# Swapping side chains in an antibody against a DUF3791 protein

The target is a DUF3791 domain-containing protein from Bacteroidales. Its site is mostly helical, with a short stretch of loop, and mixes charged side chains with aromatic and aliphatic ones.

Target sequence: MDLEINDKNLYLLLPGKVSRMVQIYSHEYNIPIIEALKRFYLSDTYKKLADETTKLWHYGAVALYQEFIDELKNKENENGNK

Starting antibody Fv: VH: EVQLQESGTELVKPGASVKISCKASGYTSIDYLMHWVKQRPEQGLEWIGYISMKNLNTKYNEKFKVKATLTADQSSSTAYMQLNSLTSEDSAVYFCKRHDQLKLSPEYWGQGTTLTVSS VL: DIELTQSPSSLSASLGGKVTITCKASQDINDFLGWYQHKPGKGPRLLIHYTVLLEPGIPSRFRGSGSGRDYSFSISNLEGGDIATYYCLQKYQSYTFGGGTKLEIK

In silico complex, binder last:
């Protein structure tokens, strides 16, 4: 899914949990908000969130952020930390 | 593994300048910030500023904006901090710290550089 | 500038015990607070970011909590390896460390 999002409309187009989670990621890692959003939407964590059977939609923003961060760390280890 | 190697201990006179280096080795990208932190026994830790290794943009703690100048050599993965007009208040251990922007990596810290300013 | 008042400045505790360190900000920092461990001869080590989130490899006996201006950090089941100075750090605006808490274990 290709989304055209800017910093003015992010809050209006996303569920509050996703918006808050992406803002935490962006701020903690000093990453532009649009790039942080793109990385999240390409993640397995997003795929799970979009699948109602996983029940990740019950997670708060911090729990969702933790899931996303854990995914990034695991993928970095699988690549051998080149 | 990523390692940060700082330049050696310095003993300098008041009024002089010094340039401390921090070289990253191991597998590295340039998509990270190099931070600098001052440690004094009675004062604890103070953040000085950072330089982006990708685009060389800097940000400074206002307290250090005149005292410190941050630069980098991207080709050698080396960050530098120059401290000017040294006084005894500048005697401290100085650490560099790597903070990656593109990947979730652990923070990496240098071993520290001890600067002693005395006459 | 955001100031962090960290308390106490020093602690002494027993093996297996629990300690609590507090950090009060001069303004709301929206949970953008971390906790560092610093041992002599080594660089500081990040233990907790965003108030509550443990870094990889940090055991759950380390805990963070708080919100707004008031934050806490605790260590349970104290071990000799926990002897260190601990610092809070805010990264809401710029970067400010607390004054530090020196932990000794008897």
């Amino acid at each position: 899914m290709d989304l055209e999002i800017n910093d003015k409309n992010l809050y209006l187009l996303l569920p509050g949990k996703v918006s808050r989670m992406v803002q935490i990621y962006s701020h903690e890692y000093n990453i532009p908000i649009i790039e942080a959003l793109k990385r999240f939407y390409l993640s397995d964590t997003y795929k799970k969130l979009a699948d109602e059977t996983t029940k990740l939609w019950h997670y708060g923003a911090v729990a969702l952020y933790q899931e996303f961060i854990d995914e990034l760390k695991n993928k970095e280890n699988e690549n051998g930390n080149k | 593994e990523v390692q940060l190697q700082e330049s050696g201990t310095e003993l300098v006179k008041p009024g002089a300048s010094v340039k401390i280096s921090c070289k990253a080795s191991g597998y590295t990208s340039i998509d990270y910030l190099m931070h600098w932190v001052k440690q004094r026994p009675e004062q604890g830790l103070e953040w000085i500023g950072y330089i982006s290794m990708k685009n060389l943009n800097t940000k400074y703690n206002e307290k250090f904006k005149v005292k410190a100048t941050l630069t980098a050599d991207q080709s050698s993965s080396t960050a530098y901090m120059q401290l000017n007009s040294l006084t005894s208040e500048d005697s401290a251990v100085y650490f560099c710290k790597r903070h990656d922007q593109l990947k979730l990596s652990p923070e990496y810290w240098g071993q520290g550089t001890t600067l002693t300013v005395s006459s | 500038d955001i100031e962090l008042t960290q308390s106490p400045s020093s602690l002494s505790a027993s093996l297996g015990g629990k300690v609590t360190i507090t950090c009060k900000a001069s303004q709301d920092i929206n949970d953008f607070l971390g906790w560092y461990q610093h041992k002599p001869g080594k660089g500081p080590r990040l233990l907790i970011h965003y108030t509550v989130l443990l870094e990889p490899g940090i055991p759950s006996r380390f805990r963070g909590s708080g919100s707004g201006r008031d934050y806490s950090f605790s260590i349970s089941n104290l071990e000799g390896g926990d002897i260190a100075t601990y610092y809070c750090l805010q990264k809401y605006q710029s970067y400010t460390f607390g004054g530090g808490t020196k932990l000794e274990i008897k």

Numbering runs sequentially along each chain and follows no antibody scheme. One helical stretch of the site includes target R20, I24, H27, E28 and Y29, followed by loop residues N30 and I31. Target R39 and helical residues from V62 to N79 also take part. All structures and outcomes here are computational predictions, and none comes from an assay.

## 1. VH 100 and VL 32

Q: What comes of D to I at VH position 100, with F to L at VL position 32?

A: This design is far inferior by the score to the start, which remains the running best. VL F32 lies against target I24, H27 and E28, while VH D100 only grazes target Y29. After the swaps, the antibody cannot be placed with confidence. Losing either the broad ring or the acid could be responsible.

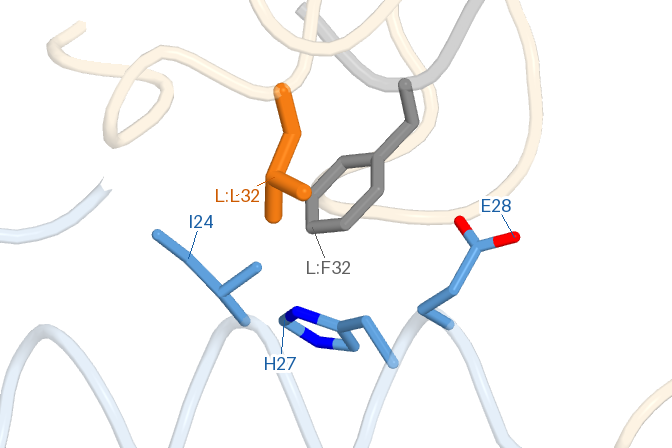
F to L at VL position 32 beside target I24, H27 and E28, with the old side chain gray, the new one orange and target residues blue. Each close-up shows one of several predicted models, with close polar atoms joined by dashes; the text follows the consensus of the predictions, so the two can differ.

## 2. VH 27 and VH 33

Q: How does Y to F at VH position 27 fare alongside L to P at VH position 33?

A: The pair is inferior by the score and is dropped. In the running best, these CDR-H1 residues touch target K82 and N30 respectively, but the variant has no reliable pose. Proline may distort the loop, though the missing tyrosine hydroxyl could also matter.

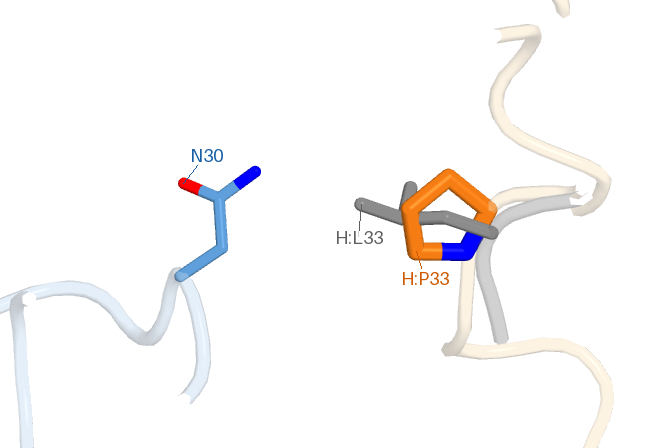
L to P at VH position 33 near target N30, overlaid on the earlier pose.

## 3. VL 92

Q: What does Y to N at VL position 92 do?

A: The score is essentially unchanged, and tyrosine stays. Both residues hydrogen-bond to target H27 through their backbone, which probably explains why this CDR-L3 side chain can vary.

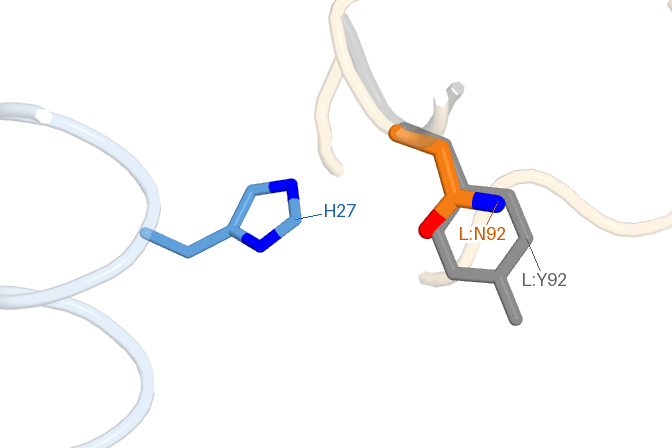
Y to N at VL position 92 beside target H27.

## 4. VH 50 and VH 101

Q: What about Y to K at VH position 50, plus Q to S at VH position 101?

A: By the score this is inferior, so neither is kept. VH Y50 hydrogen-bonds to target N30. VH Q101 bonds to the backbone of that same residue and uses its own backbone to reach target R39. The variant's placement is uncertain. Serine may be too short to replace glutamine, but the swaps cannot be judged separately.

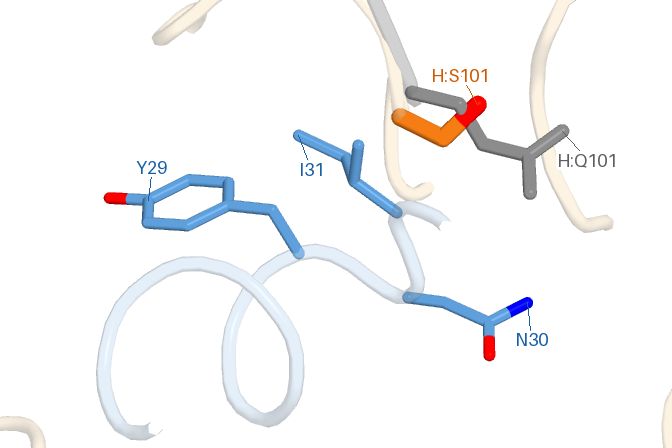
Q to S at VH position 101 with target Y29, N30 and I31.

## 5. VL 49

Q: How does the design respond to H to K at VL position 49?

A: It becomes far inferior by the score, and histidine stays. This framework residue rests against target E28 and Y65 and hydrogen-bonds to the latter. Lysine yields no trustworthy pose. A positive charge might seem suited to the nearby glutamate, but a flexible chain probably cannot reproduce the ring's fit and bonding geometry.

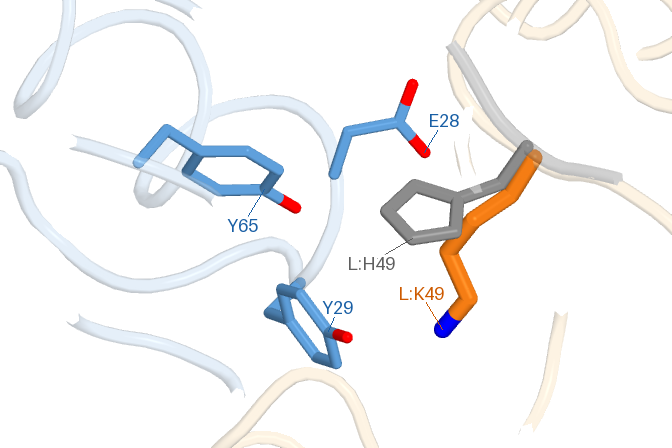
H to K at VL position 49, overlaid on the earlier pose with target E28, Y29 and Y65.

## 6. VL 91

Q: What follows from K to L at VL position 91?

A: The result is far inferior by the score and is discarded. VL K91 lies along target E28, forms a salt bridge with it and hydrogen-bonds to its backbone. The lysine's own backbone bonds to target H27. With leucine, no dependable complex emerges, plausibly because a hydrocarbon offers the glutamate no polar partner.

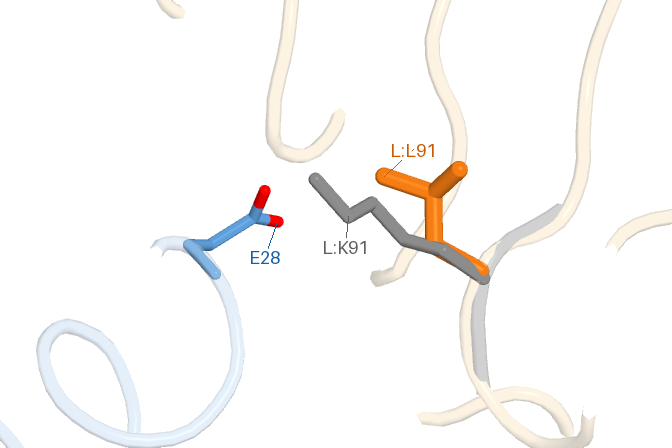
K to L at VL position 91 near target E28, superimposed on the earlier pose.

## 7. VH 103

Q: Where does K to F at VH position 103 lead?

A: To a design that is superior by the score and becomes the running best. In CDR-H3, lysine touches target E76, whereas phenylalanine covers both K75 and E76. Nearby, VH L104 gains contact with target Y25 and K73, and VH Q101 adds a hydrogen bond to the backbone of target Y29. VH Y50 loses its bond to target N30. The benefit may come from how the whole loop settles.

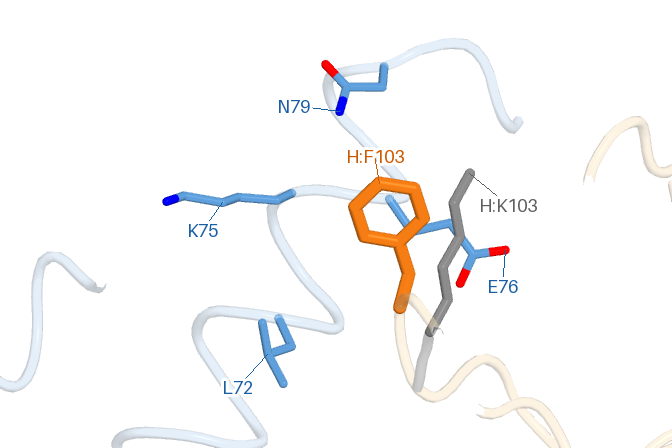
K to F at VH position 103 with target L72, K75, E76 and N79.

## 8. VH 28

Q: What is the effect of T to S at VH position 28?

A: The two designs are about level by the score, so threonine remains. Neither version of this CDR-H1 residue keeps a steady hold on the target.

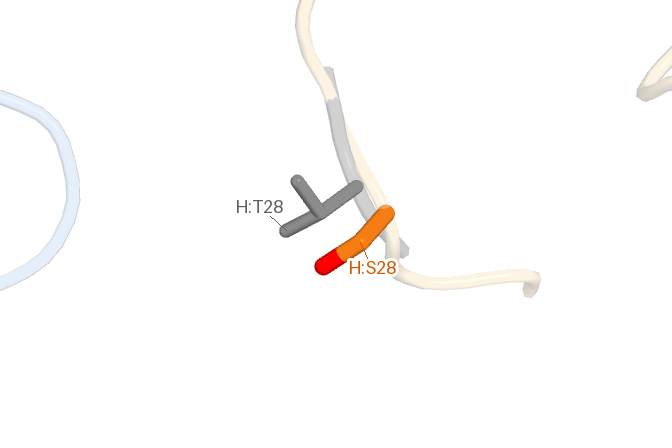
T to S at VH position 28, with no target residue near enough to draw.

## 9. VH 103

Q: How does F to L at VH position 103 compare?

A: Leucine is inferior by the score, and phenylalanine stays. The side chain now meets target L72 and E76 in place of K75 and E76. VH Q101 loses its bond to the target Y29 backbone, and VH L104 loses target Y25. This suggests that the position influences how its neighbours sit.

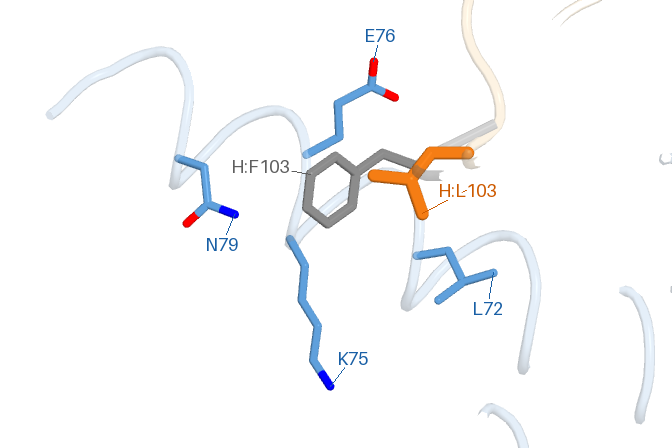
F to L at VH position 103 beside target L72, K75, E76 and N79.

## 10. VL 53

Q: What happens with L to E at VL position 53?

A: The score puts it far below the running best, and it is dropped. This CDR-L2 leucine nestles against target V62 and Y65, while the glutamate variant cannot be positioned reliably. Burying a charge against that largely nonpolar patch is probably costly.

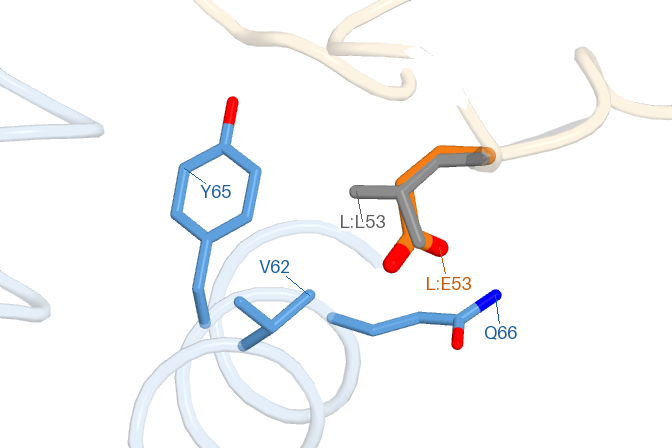
L to E at VL position 53, laid over the earlier pose with target V62, Y65 and Q66.

## 11. VL 32

Q: And F to M at VL position 32?

A: Methionine is far inferior by the score, so phenylalanine remains. The ring's contacts with target I24, H27 and E28 give way to an uncertain pose. Methionine is also hydrophobic, which suggests that this CDR-L1 position needs a flat, rigid shape as well.

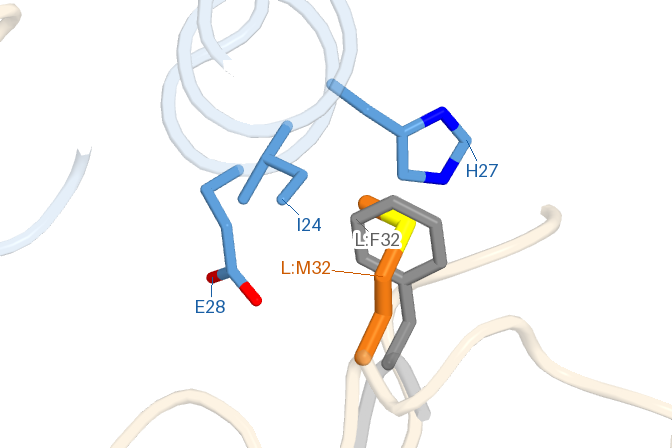
F to M at VL position 32, overlaid on the earlier pose with target I24, H27 and E28.

## 12. VL 32 and VL 50

Q: What results from F to Y at VL position 32, with Y to T at VL position 50?

A: The combination is far inferior by the score and is set aside. Both original rings touch target I24, with VL F32 also reaching target H27 and E28, and VL Y50 reaching target V62. No convincing arrangement is predicted afterwards. Threonine may leave a gap, though this design alone cannot clear the new tyrosine.

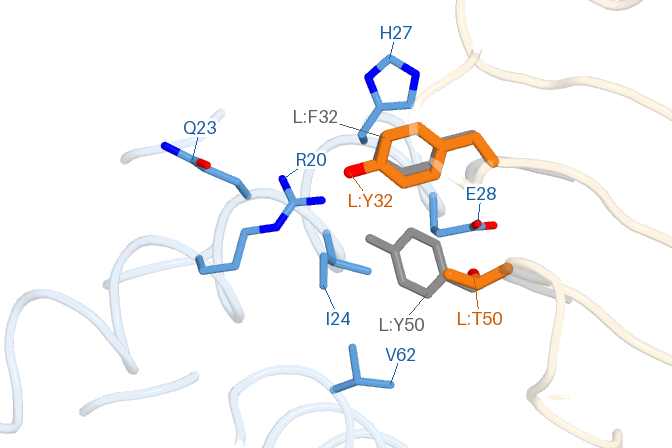
F to Y at VL position 32 and Y to T at VL position 50, on the earlier pose near target I24, H27, E28 and V62.

## 13. VH 27 and VL 50

Q: How do Y to N at VH position 27 and Y to V at VL position 50 fare?

A: They are far inferior by the score, and both tyrosines stay. VH Y27 only brushes target E76, whereas VL Y50 sits against target I24 and V62. The variant's pose is unresolved. Losing the VL ring is the likelier cause, as it is shared with design 12, although neither design isolates it.

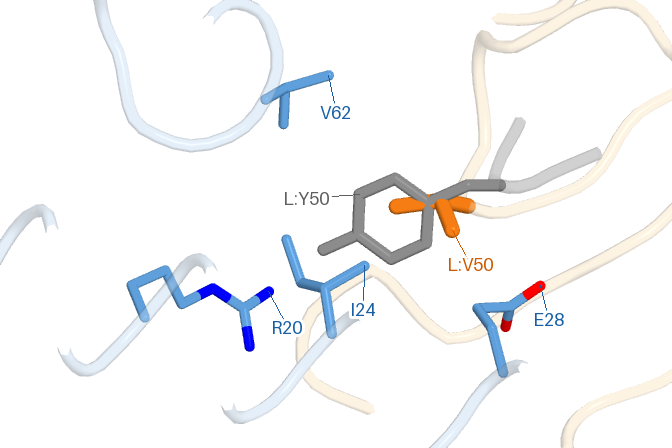
Y to V at VL position 50 with target R20, I24, E28 and V62.

## 14. VH 30 and VL 53

Q: What about I to L at VH position 30, together with L to I at VL position 53?

A: Superior by the score, this pair joins VH F103 in the running best. VH position 30 makes no lasting target contact either way. VL position 53 shifts from target V62 and Y65 to Y65 and Q66. Isoleucine stays nonpolar but branches closer to the backbone, which may suit this surface, though the credit belongs to the pair.

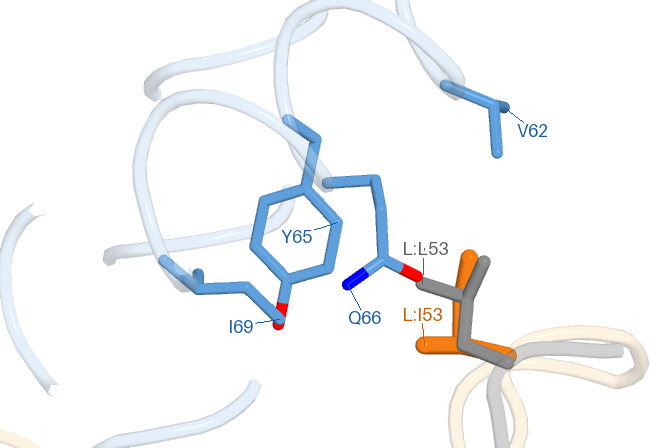
L to I at VL position 53 beside target V62, Y65, Q66 and I69.

## 15. VH 99

Q: What does H to L at VH position 99 do?

A: It gives a design superior by the score, the new running best. Histidine leans on target Y29 and hydrogen-bonds to the backbone of target E28. Leucine keeps only the Y29 contact. A nonpolar side chain may sit more comfortably against that ring, but the contacts alone do not explain the gain.

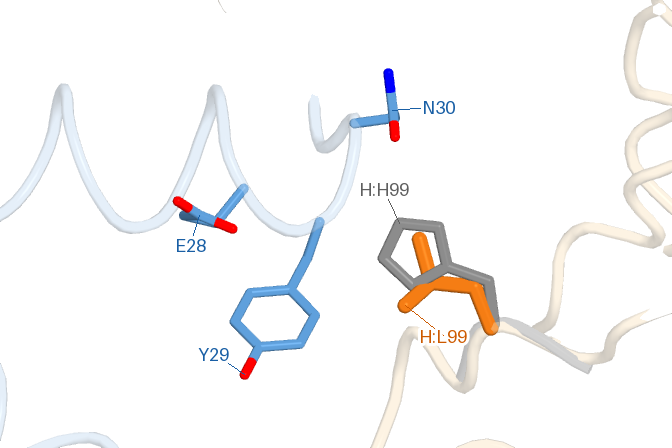
H to L at VH position 99 with target E28, Y29 and N30.

## 16. VH 100 and VL 92

Q: What comes of D to L at VH position 100, plus Y to L at VL position 92?

A: By the score the design is far inferior, and neither swap is kept. VH position 100 loses its faint touch on target Y29, while VL position 92 retains its backbone bond to target H27. Elsewhere, VH F103 leaves target K75, and VL Y95 loses a hydrogen bond to target N30. Close packing against target E28 passes from VL K91 to VL Y50. The aspartate may help shape CDR-H3, so that replacing it disturbs other contacts.

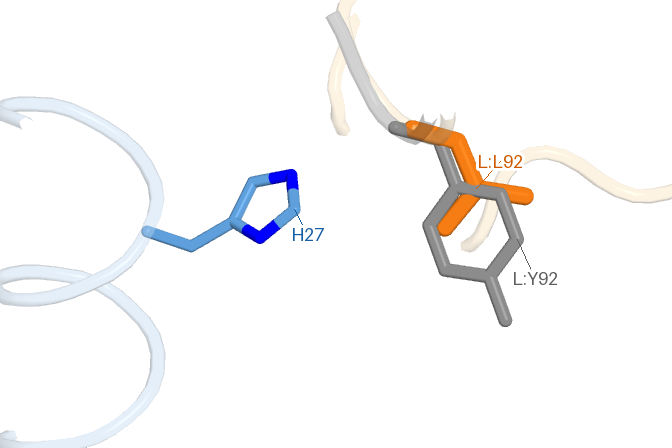
Y to L at VL position 92 beside target H27.

## 17. VL 32 and VL 92

Q: How does F to Y at VL position 32 combine with Y to L at VL position 92?

A: The score is comparable, leaving the running best in place. VL Y32 keeps target H27 and E28 but loses I24, and VL L92 preserves the backbone bond to target H27. Tolerance of these swaps points toward VL position 50 as the trouble in design 12, and VH position 100 in design 16.

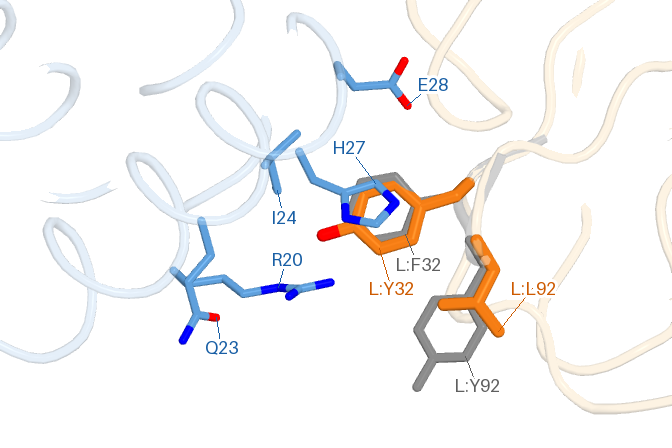
F to Y at VL position 32 and Y to L at VL position 92, near target I24, H27 and E28.

## 18. VH 103

Q: What follows from F to N at VH position 103?

A: The designs are roughly tied by the score, and phenylalanine is retained. Asparagine touches target E76 but not K75, so neither the ring nor the K75 contact appears essential here. The contacts leave unexplained why asparagine is tolerated when leucine, in an earlier background, is not.

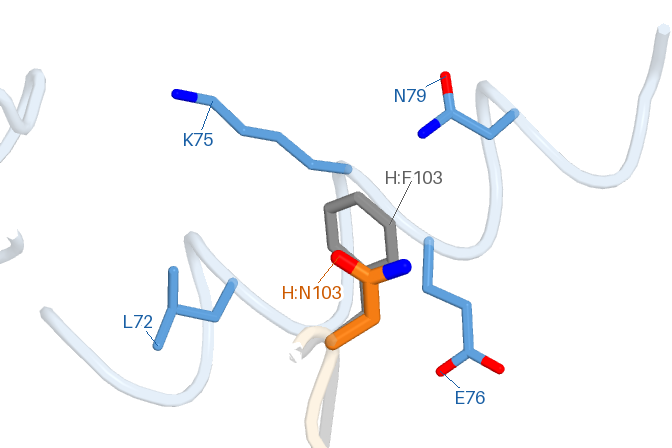
F to N at VH position 103 with target L72, K75, E76 and N79.

## The overall best

Design 15 is the overall best, far superior to the start by the score and with a confidently predicted interface. Its VH carries I to L at position 30, H to L at position 99 and K to F at position 103. Its VL carries L to I at position 53.

Final sequence: VH: EVQLQESGTELVKPGASVKISCKASGYTSLDYLMHWVKQRPEQGLEWIGYISMKNLNTKYNEKFKVKATLTADQSSSTAYMQLNSLTSEDSAVYFCKRLDQLFLSPEYWGQGTTLTVSS VL: DIELTQSPSSLSASLGGKVTITCKASQDINDFLGWYQHKPGKGPRLLIHYTVILEPGIPSRFRGSGSGRDYSFSISNLEGGDIATYYCLQKYQSYTFGGGTKLEIK

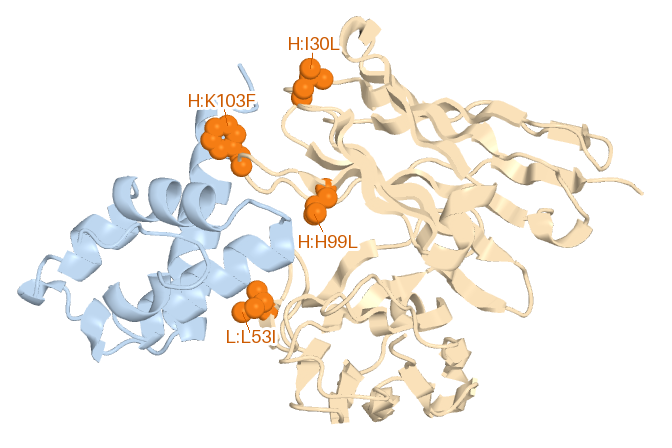
The final complex, with the target pale blue, the binder pale orange and side chains that differ from the start as orange spheres.

## What this target wants

Around target I24, H27 and E28, the predictions favor aromatic rings backed by polar partners. That means phenylalanine or tyrosine at VL 32, probably tyrosine at VL 50, lysine at VL 91 for the salt bridge, and histidine at VL 49 spanning target E28 and Y65. Beside target Y65, they favor a branched nonpolar residue at VL 53.

In CDR-H3, they favor leucine at VH 99 against target Y29. VH Q101 supplies hydrogen bonds to the target backbone, and VH L104, never swapped, nestles among target Y25, Y29, I69, L72 and K73. Phenylalanine and asparagine both serve at VH 103, and there is room for variation at VH 28 and VL 92.

The predictions argue against glutamate at VL 53, lysine at VL 49, leucine at VL 91, and lysine or leucine at VH 103. They also disfavor giving up the ring at VL 32. On evidence from paired swaps only, they discourage small side chains at VL 50 and hydrophobic replacements for VH D100, even though that aspartate hardly meets the target.